Client: This site mixes charged side chains with small hydrophobic patches on a mostly helical surface. How does a binder cover the greasy parts while accommodating the charges beside them? The target is large ribosomal subunit protein uL29 from Chloroflexota, and the binder is a nanobody.

Target sequence: MDVREIRRMSDEEILEVLEEQKRGLFNLRFESVTGEVTDTNSLRRARRDVARLMTVLRERQLAAEVVSEDEDGE

Starting nanobody: QVQLQESGGGLVQAGGSLRLSCATSTHLDSLRHMAWFRQAPGKEREFVAVLRLRASFTDYANSVKNRFTISRDNAKNTVYLQMNSLKPEDTAVYYCAATSAFGIVYSASEFDNWGQGTQVTVSS

Co-folded model of the target and the binder:
């Protein structure tokens, strides 16, 4: 999923996918001890998804902080 | 046990379109993820598309991106794969998969419910 599609998601939707990815990656680390996970491209995709989702949330947080500072006025 | 039933496969000319359906025996709200995988003769089963049912998240294999679209109909407990601009390389048995577990959703090992598959054949 590219960043433009992620920017259309609500904060709640982004947080849901982040929880899914973090828990899924944690589960795969335990399963890899048994030698069943062989697809490194799936892991790379999942880590990329987490990074992109976090980037969009951080952009929204920084934008909200800038607006709040302007409205308060100095 | 969730039962999955694929339909909509068939023979189509290159450049054509097909819509696959996957009906589930349960409400989609009781599941977390549904996906399409495919297996061509002599090859391993590969990821095609995924829908995270609890969010507006979809993703696709690079080879089908911008040609295939995964979607849902909650009233019918059905997930679809719209396949456009089909190529001979898309010829495979297409499988629907589902899980109620958390997961990264790109590996077949993360899905514990599977349909029987539907054949898609794209002629040149």
């Amino acid at each position: 999923m590219d960043v433009r599609e992620i920017r259309r998601m609500s904060d709640e939707e982004i947080l849901e996918v982040l929880e899914e990815q973090k828990r899924g990656l944690f589960n795969l680390r335990f399963e890899s001890v048994t030698g069943e996970v062989t697809d490194t491209n799936s892991l790379r995709r999942a880590r990329r998804d987490v990074a992109r989702l976090m980037t969009v949330l951080r952009e929204r947080q920084l934008a909200a902080e800038v607006v709040s500072e302007d409205e308060d006025g100095e | 046990q969730v039962q999955l039933q694929e339909s909509g496969g068939g023979l189509v000319q290159a450049g054509g379109s097909l819509r696959l359906s996957c009906a589930t025996s349960t409400h989609l709200d009781s599941l977390r993820h549904m996906a399409w995988f495919r297996q061509a003769p002599g090859k391993e089963r590969e990821f095609v598309a995924v829908l995270r049912l609890r969010a507006s998240f979809t993703d696709y294999a690079n080879s089908v991106k911008n040609r295939f679209t995964i979607s849902r109909d909650n009233a019918k407990n059905t997930v679809y794969l719209q396949m456009n601009s089909l190529k001979p390389e898309d010829t495979a048995v297409y499988y629907c998969a589902a899980t109620s577990a958390f997961g990264i959703v790109y590996s077949a090992s993360e899905f514990d419910n599977w349909g029987q598959g539907t054949q898609v054949t794209v002629s040149s």

Consultant: Every structure and change in binding here is computed by a model that predicts and assesses each variant's interface, and none is measured. Numbering runs sequentially along each chain, without an antibody scheme.

At the start, the binder's CDR1 loop meets target Glu16 and Glu20. CDR2 reaches target Met1, Val17 and Arg45, while CDR3 lies against helical residues including Gly24, Leu25, Ser42 and Ala46.

Client: What do p.Ser100Ala and p.Phe102Tyr do in CDR3?

Consultant: Predicted binding is essentially unchanged, so the starting design remains the incumbent. Neither serine nor alanine at 100 keeps a steady hold on the target, and either ring at 102 rests against target Glu20 and Arg23.

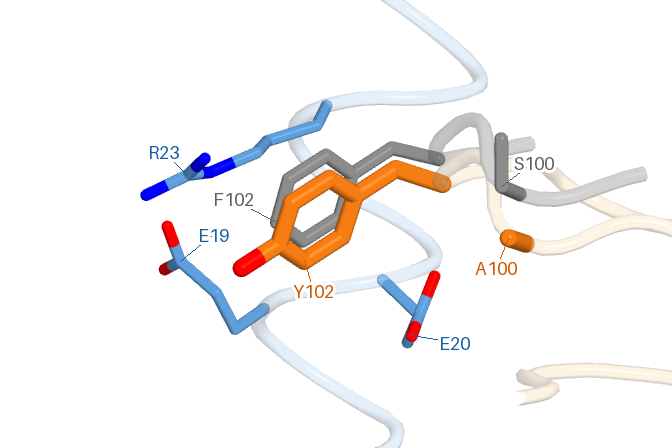
Edits p.Phe102Tyr and p.Ser100Ala with target Glu19, Glu20 and Arg23, showing old side chains in gray, new ones in orange and target residues in blue. Dashes in these pictures mark polar contacts in a single prediction; the text goes by what most predictions agree on, which may be fewer bonds.

Client: And p.Arg52Ser with p.Arg54Lys, in CDR2?

Consultant: The predicted effect is negative. The binder's arginines lie against target Val17 and Glu16, respectively, and the variant cannot be placed with confidence. Shorter side chains may cover that helix less well.

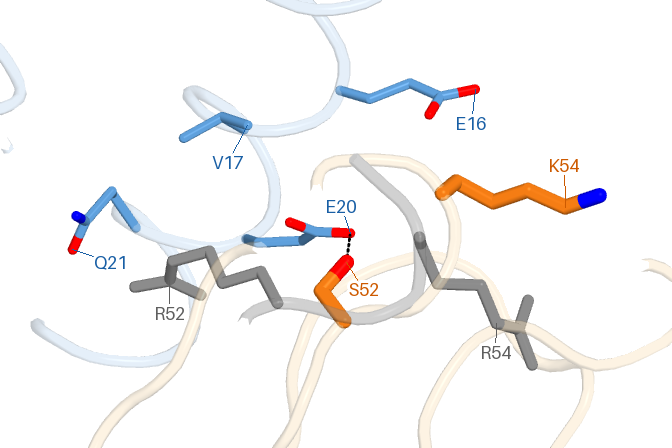
Edits p.Arg52Ser and p.Arg54Lys with target Glu16, Val17, Glu20 and Gln21.

Client: What about p.Ala55Lys alone, in the same loop?

Consultant: Predicted binding is weaker. Binder Ala55 just grazes target Glu13 and Val17. Lysine might seem suited to such acidic surroundings, but its variant has no reliable pose, perhaps for lack of room.

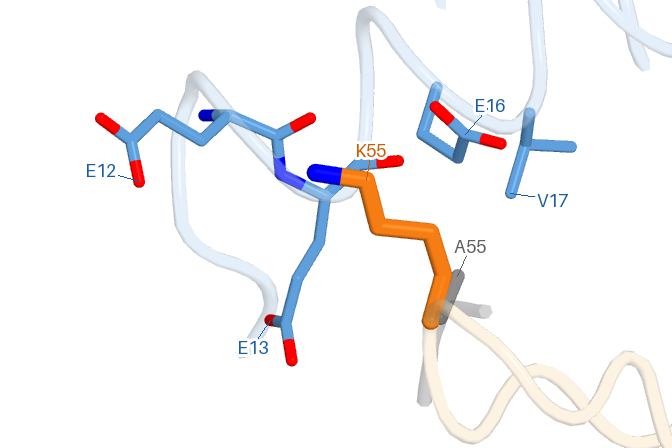
Edit p.Ala55Lys, overlaid on the earlier design's pose, with target Glu12, Glu13, Glu16 and Val17.

Client: The next round pairs p.Thr58Met in CDR2 with p.Tyr106Asn in CDR3.

Consultant: The calculation disfavors it. Binder Thr58 only brushes target Met1, whereas Tyr106 lies against target Ser42 and Arg45 and hydrogen-bonds to Asp49 and, through its backbone, Ser42. The variant's placement is uncertain. Asparagine lacks tyrosine's reach and broad face, a plausible cause that this pair doesn't isolate.

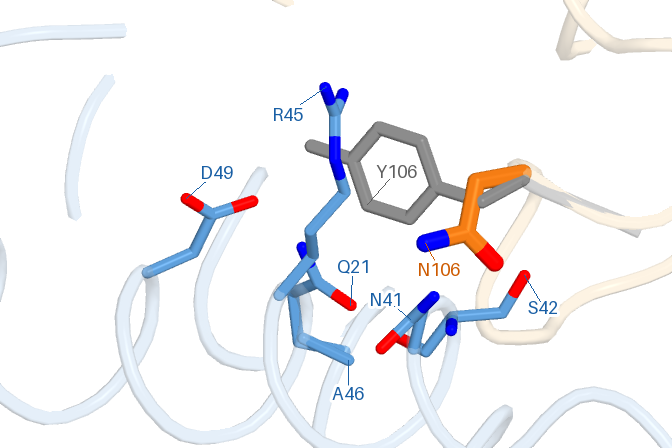
Edit p.Tyr106Asn, overlaid on the earlier design's pose, with target Ser42, Arg45 and Asp49.

Client: How about p.His33Asn in CDR1 with p.Arg52Trp in CDR2?

Consultant: Predicted binding is stronger, and this becomes the incumbent. Where binder Arg52 meets target Val17, tryptophan spans Met1, Val17 and Glu20. Binder Asn33 only skims Glu20, giving up histidine's hydrogen bond. Elsewhere, binder Lys65 gains a salt bridge to target Glu5 and Ala55 meets target Glu16, while Phe57 leaves target Val17 and Asp49. A broad indole plausibly suits this hydrophobic patch, though either edit could contribute.

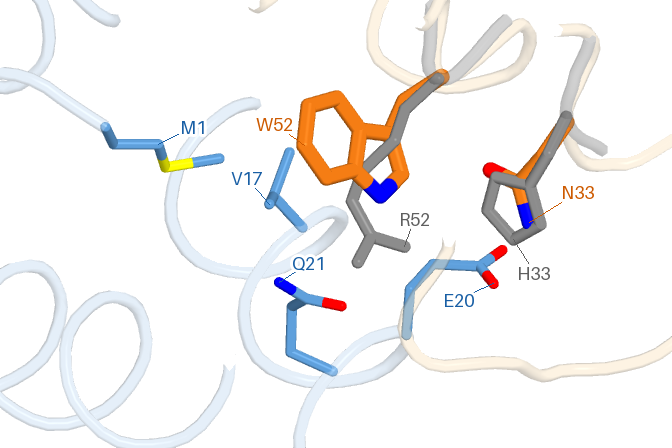
Edits p.Arg52Trp and p.His33Asn with target Met1, Val17, Glu20 and Gln21.

Client: What happens with p.Phe102Tyr again, now alongside p.Glu110Gln in CDR3?

Consultant: The predicted effect is positive, and both carry forward. Either ring at 102 contacts target Glu19, Glu20 and Arg23. Binder Gln110 stays against target Leu28 but removes a negative charge near target Glu31. Relief of repulsion is a reasonable inference, although the glutamine edit is not tested alone.

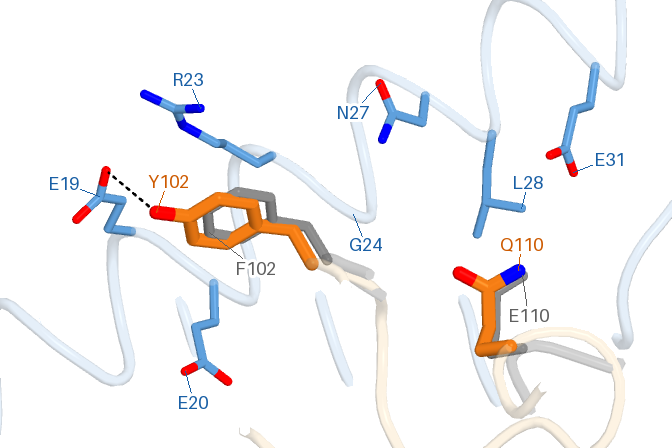
Edits p.Phe102Tyr and p.Glu110Gln with target Glu20, Arg23, Leu28 and Glu31.

Client: Staying in CDR3, what of p.Tyr102Arg and p.Ile104Asn?

Consultant: Predicted binding is far weaker. In the incumbent, Tyr102 covers target Glu19, Glu20 and Arg23, and Ile104 nestles among target Gly24, Leu25, Leu28, Ser42, Leu43 and Ala46. No dependable pose emerges for the variant. Burying a polar amide in that largely nonpolar pocket could be costly, as could losing the ring.

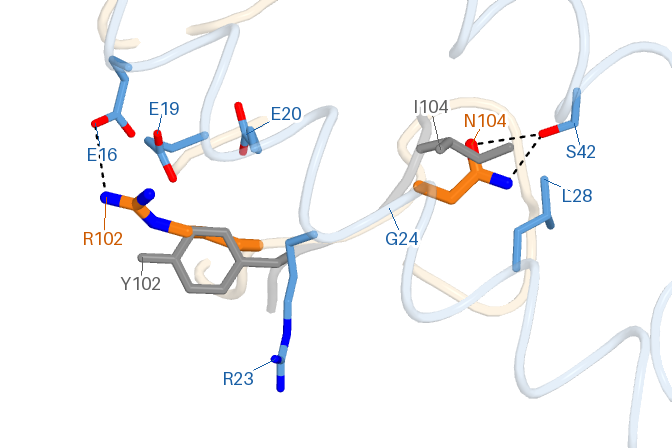
Edits p.Ile104Asn and p.Tyr102Arg with target Glu20, Arg23, Gly24 and Leu28.

Client: And p.Gly103Ser with p.Ile104His?

Consultant: They are strongly disfavored by the calculation. Binder Gly103 lightly touches target Glu20, Gln21 and Gly24, next to the isoleucine's pocket. The new contacts are uncertain, but serine may crowd the helix, and flat, polar histidine may fit the pocket poorly.

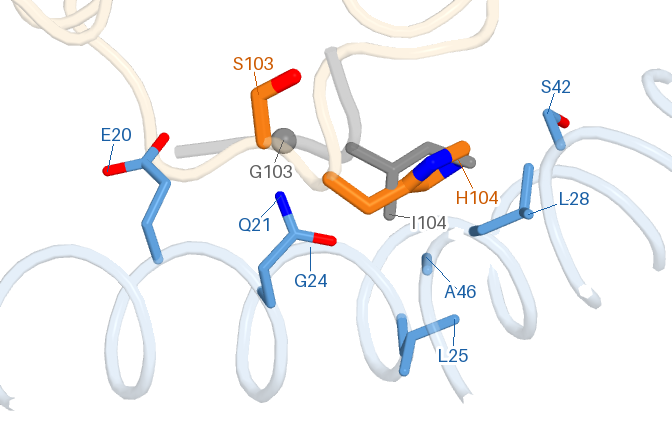
Edits p.Ile104His and p.Gly103Ser with target Gln21, Gly24, Leu25 and Ala46.

Client: What about p.Asp59Trp in CDR2 with p.Ile104Leu?

Consultant: The predicted effect is large and negative, with no trustworthy pose. Binder Asp59 hydrogen-bonds to the backbone of target Met1 and forms a salt bridge with Arg45, despite sitting near target Asp49. Tryptophan cannot keep that bridge. Leucine preserves the pocket residue's hydrophobicity but changes its branching, so either edit could be responsible.

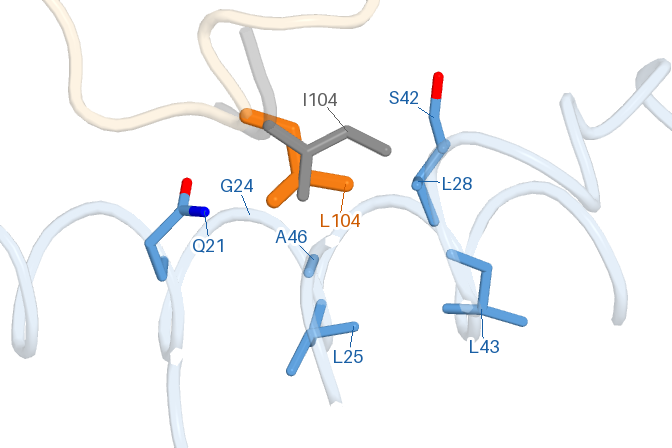
Edit p.Ile104Leu with target Gly24, Leu25, Leu28, Leu43 and Ala46.

Client: How do p.Gly103His and p.Ile104Tyr fare?

Consultant: Much weaker binding is predicted. Two rings replace a glycine skirting the target helix and an isoleucine seated in the pocket. Crowding is a plausible explanation, though the modelled complex is too uncertain to show it.

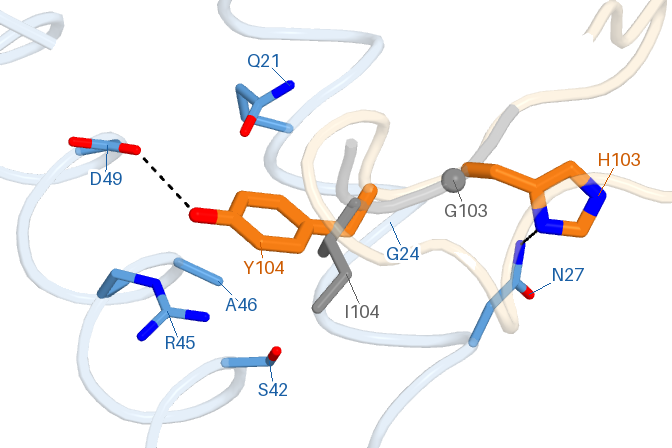
Edits p.Ile104Tyr and p.Gly103His with target Gln21, Gly24, Ser42 and Ala46.

Client: What does p.Arg32Ala do in CDR1?

Consultant: It weakens predicted binding. Binder Arg32 forms salt bridges with target Glu16 and Glu20, while alanine makes no lasting contact. Other contacts lapse too, including binder Ser109's hydrogen bond to target Thr38. As a lone edit, this supports placing a long, positive side chain beside those acids.

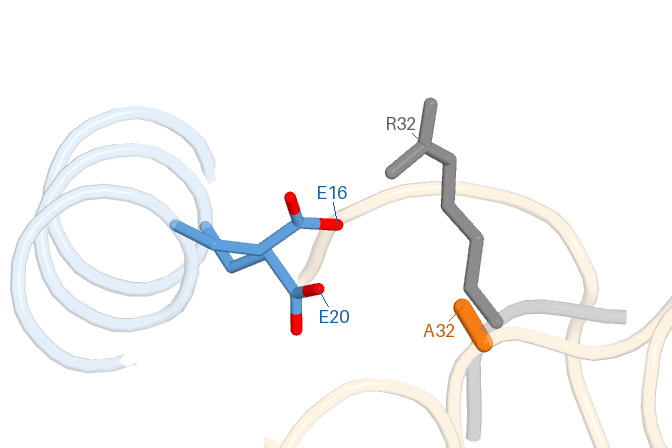
Edit p.Arg32Ala with target Glu16 and Glu20.

Client: Then comes p.Asn33Thr with p.Gln110Glu.

Consultant: That round is disfavored by the calculation. In the incumbent's model, Asn33 does hydrogen-bond to target Glu20, which threonine only grazes. Binder Glu110 has less contact with target Leu28 and restores the charge that earlier sat near target Glu31. Both changes may matter.

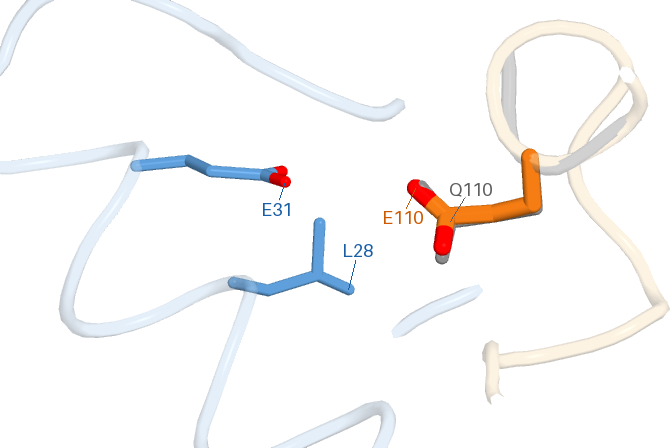
Edit p.Gln110Glu with target Leu28 and Glu31.

Client: And p.Trp52Arg with p.Gln110Val?

Consultant: The predicted effect is strongly negative. The binder gives up tryptophan's coverage of target Met1, Val17 and Glu20, along with the glutamine against Leu28, and cannot be positioned reliably. This fits a preference for the indole, without separating it from valine's effect.

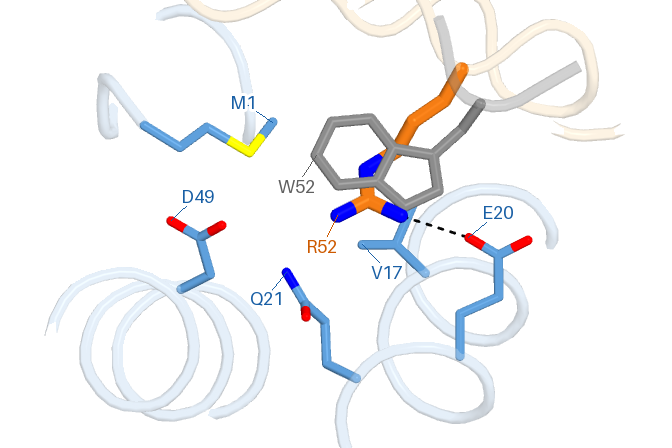
Edit p.Trp52Arg with target Met1, Val17, Glu20 and Gln21.

Client: What about p.Thr99Leu in CDR3?

Consultant: The calculation favors it, and it joins the incumbent. Neither residue makes steady contact with the target, and binder Ile104 and Gln110 lose their contacts with target Leu43 and Leu28, respectively. The contacts don't explain this gain.

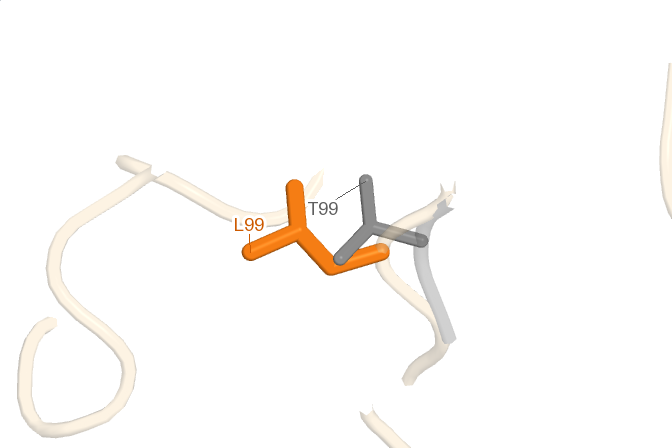
Edit p.Thr99Leu, with no target residue near enough to draw.

Client: Next are p.Gly103Lys and p.Ser109Trp, also in CDR3.

Consultant: Predicted binding is weaker. Binder Lys103 gains a salt bridge to target Glu31, and Trp109, like serine, hardly touches target Thr38. New hydrogen bonds appear elsewhere, but binder Ala55 and Asp59 stop resting against target Glu16 and Met1. Added contacts need not help; perhaps the loop benefits from glycine's small size or flexibility.

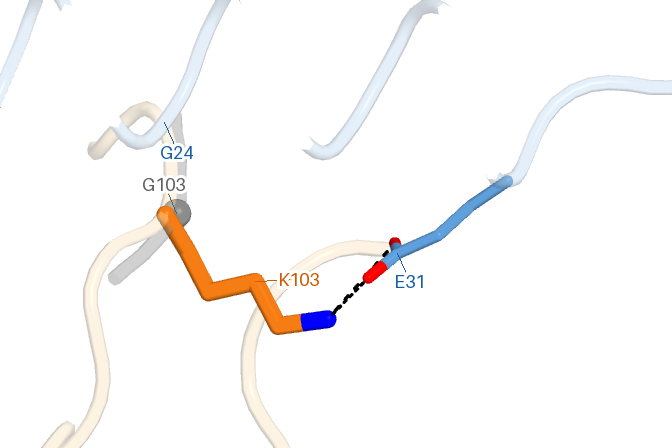
Edit p.Gly103Lys with target Gly24 and Glu31.

Client: How does p.Trp52Tyr with p.Ser109Gln compare?

Consultant: Its predicted effect is negative. Binder Trp52 now covers target Met1, Val17, Glu20 and Gln21. Tyrosine keeps the others but meets Gln21 through a hydrogen bond, and binder Gln109 merely brushes target Val37 and Thr38. The larger ring may cover the patch better, though the edits are not separated.

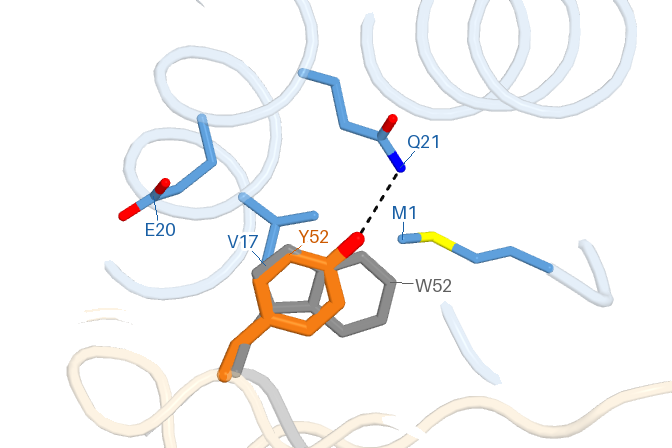
Edit p.Trp52Tyr with target Met1, Val17, Glu20 and Gln21.

Client: What of p.Phe57Ala in CDR2 with p.Ala101Gly in CDR3?

Consultant: Stronger binding is predicted, and both are kept. Binder Phe57 touches target Met1, Glu5 and Met9, while alanine retains only Met9. Position 101 has no steady contact either way, and binder Ile104 gains target Thr38. Less bulk might let the loops settle better, but the contacts give no clear explanation.

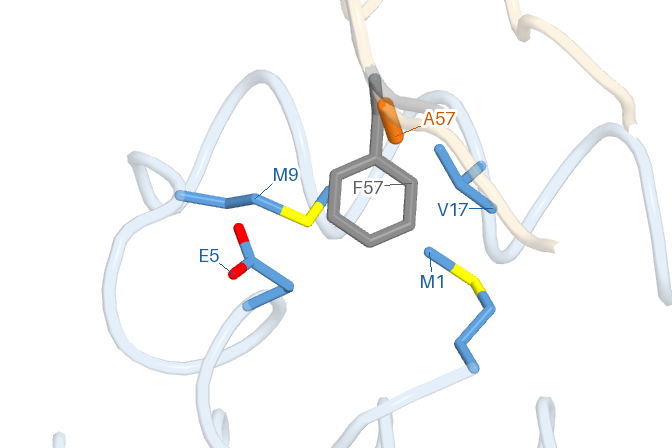
Edit p.Phe57Ala with target Met1, Glu5, Met9 and Val17.

Client: And p.Tyr102Pro with p.Ser107Val, in CDR3?

Consultant: The calculation strongly disfavors them. Binder Pro102 keeps target Arg23 but loses Glu20. Val107 grazes target Thr38 and Ser42 as serine does, but misses Asp39. Binder Arg32, Trp52 and Ala55 also lose some packing. Proline removes the aromatic face and constrains the backbone, which may disturb the wider fit, though valine could contribute.

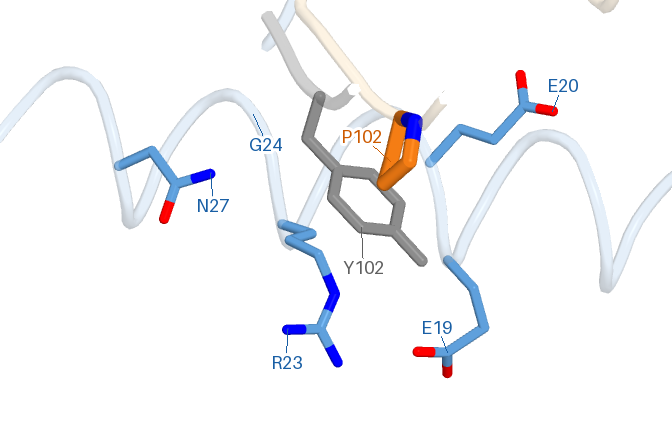
Edit p.Tyr102Pro with target Glu19, Glu20, Arg23, Gly24 and Asn27.

Client: Which design comes out best overall?

Consultant: The incumbent carrying p.His33Asn, p.Arg52Trp, p.Phe57Ala, p.Thr99Leu, p.Ala101Gly, p.Phe102Tyr and p.Glu110Gln. Its predicted binding is far stronger than the starting design's, and its interface is modelled with confidence.

Final nanobody: QVQLQESGGGLVQAGGSLRLSCATSTHLDSLRNMAWFRQAPGKEREFVAVLWLRASATDYANSVKNRFTISRDNAKNTVYLQMNSLKPEDTAVYYCAALSGYGIVYSASQFDNWGQGTQVTVSS

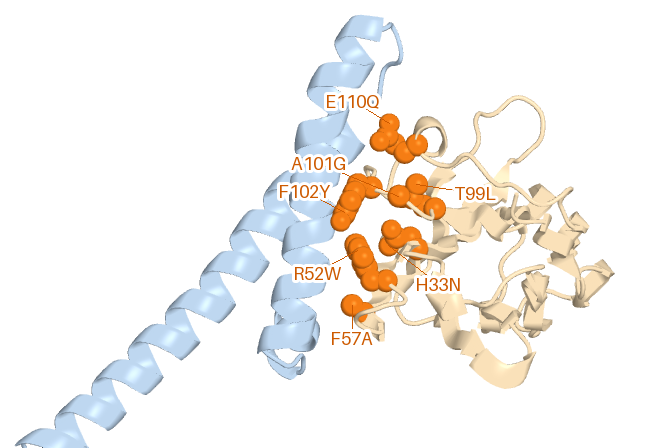
The whole final complex, with the target pale blue, the binder pale orange and side chains that differ from the start as orange spheres.

Client: So what does this target want from a binder?

Consultant: The predictions favor hydrophobic contacts bordered by matched charges. On the binder, that means tryptophan at 52 over target Met1 and Val17, and isoleucine at 104 among target Gly24, Leu25 and Ala46. Arginine at 32 pairs with target Glu16 and Glu20, and aspartate at 59 with target Arg45. An aromatic ring at 102 covers target Glu20 and Arg23, while tyrosine at 106 links target Ser42, Arg45 and Asp49.

Around these, the favored binder has small residues at 57 and 101, glycine at 103, leucine at 99 and neutral glutamine at 110, which ends up hydrogen-bonded to target Thr38. The predictions argue against lysine at 55, stripping the charge from 32, proline at 102, and polar or bulky replacements at 103 and 104. Only the preferences at 32, 55 and 99 rest on single edits; the others are inferred from paired edits and modelled contacts.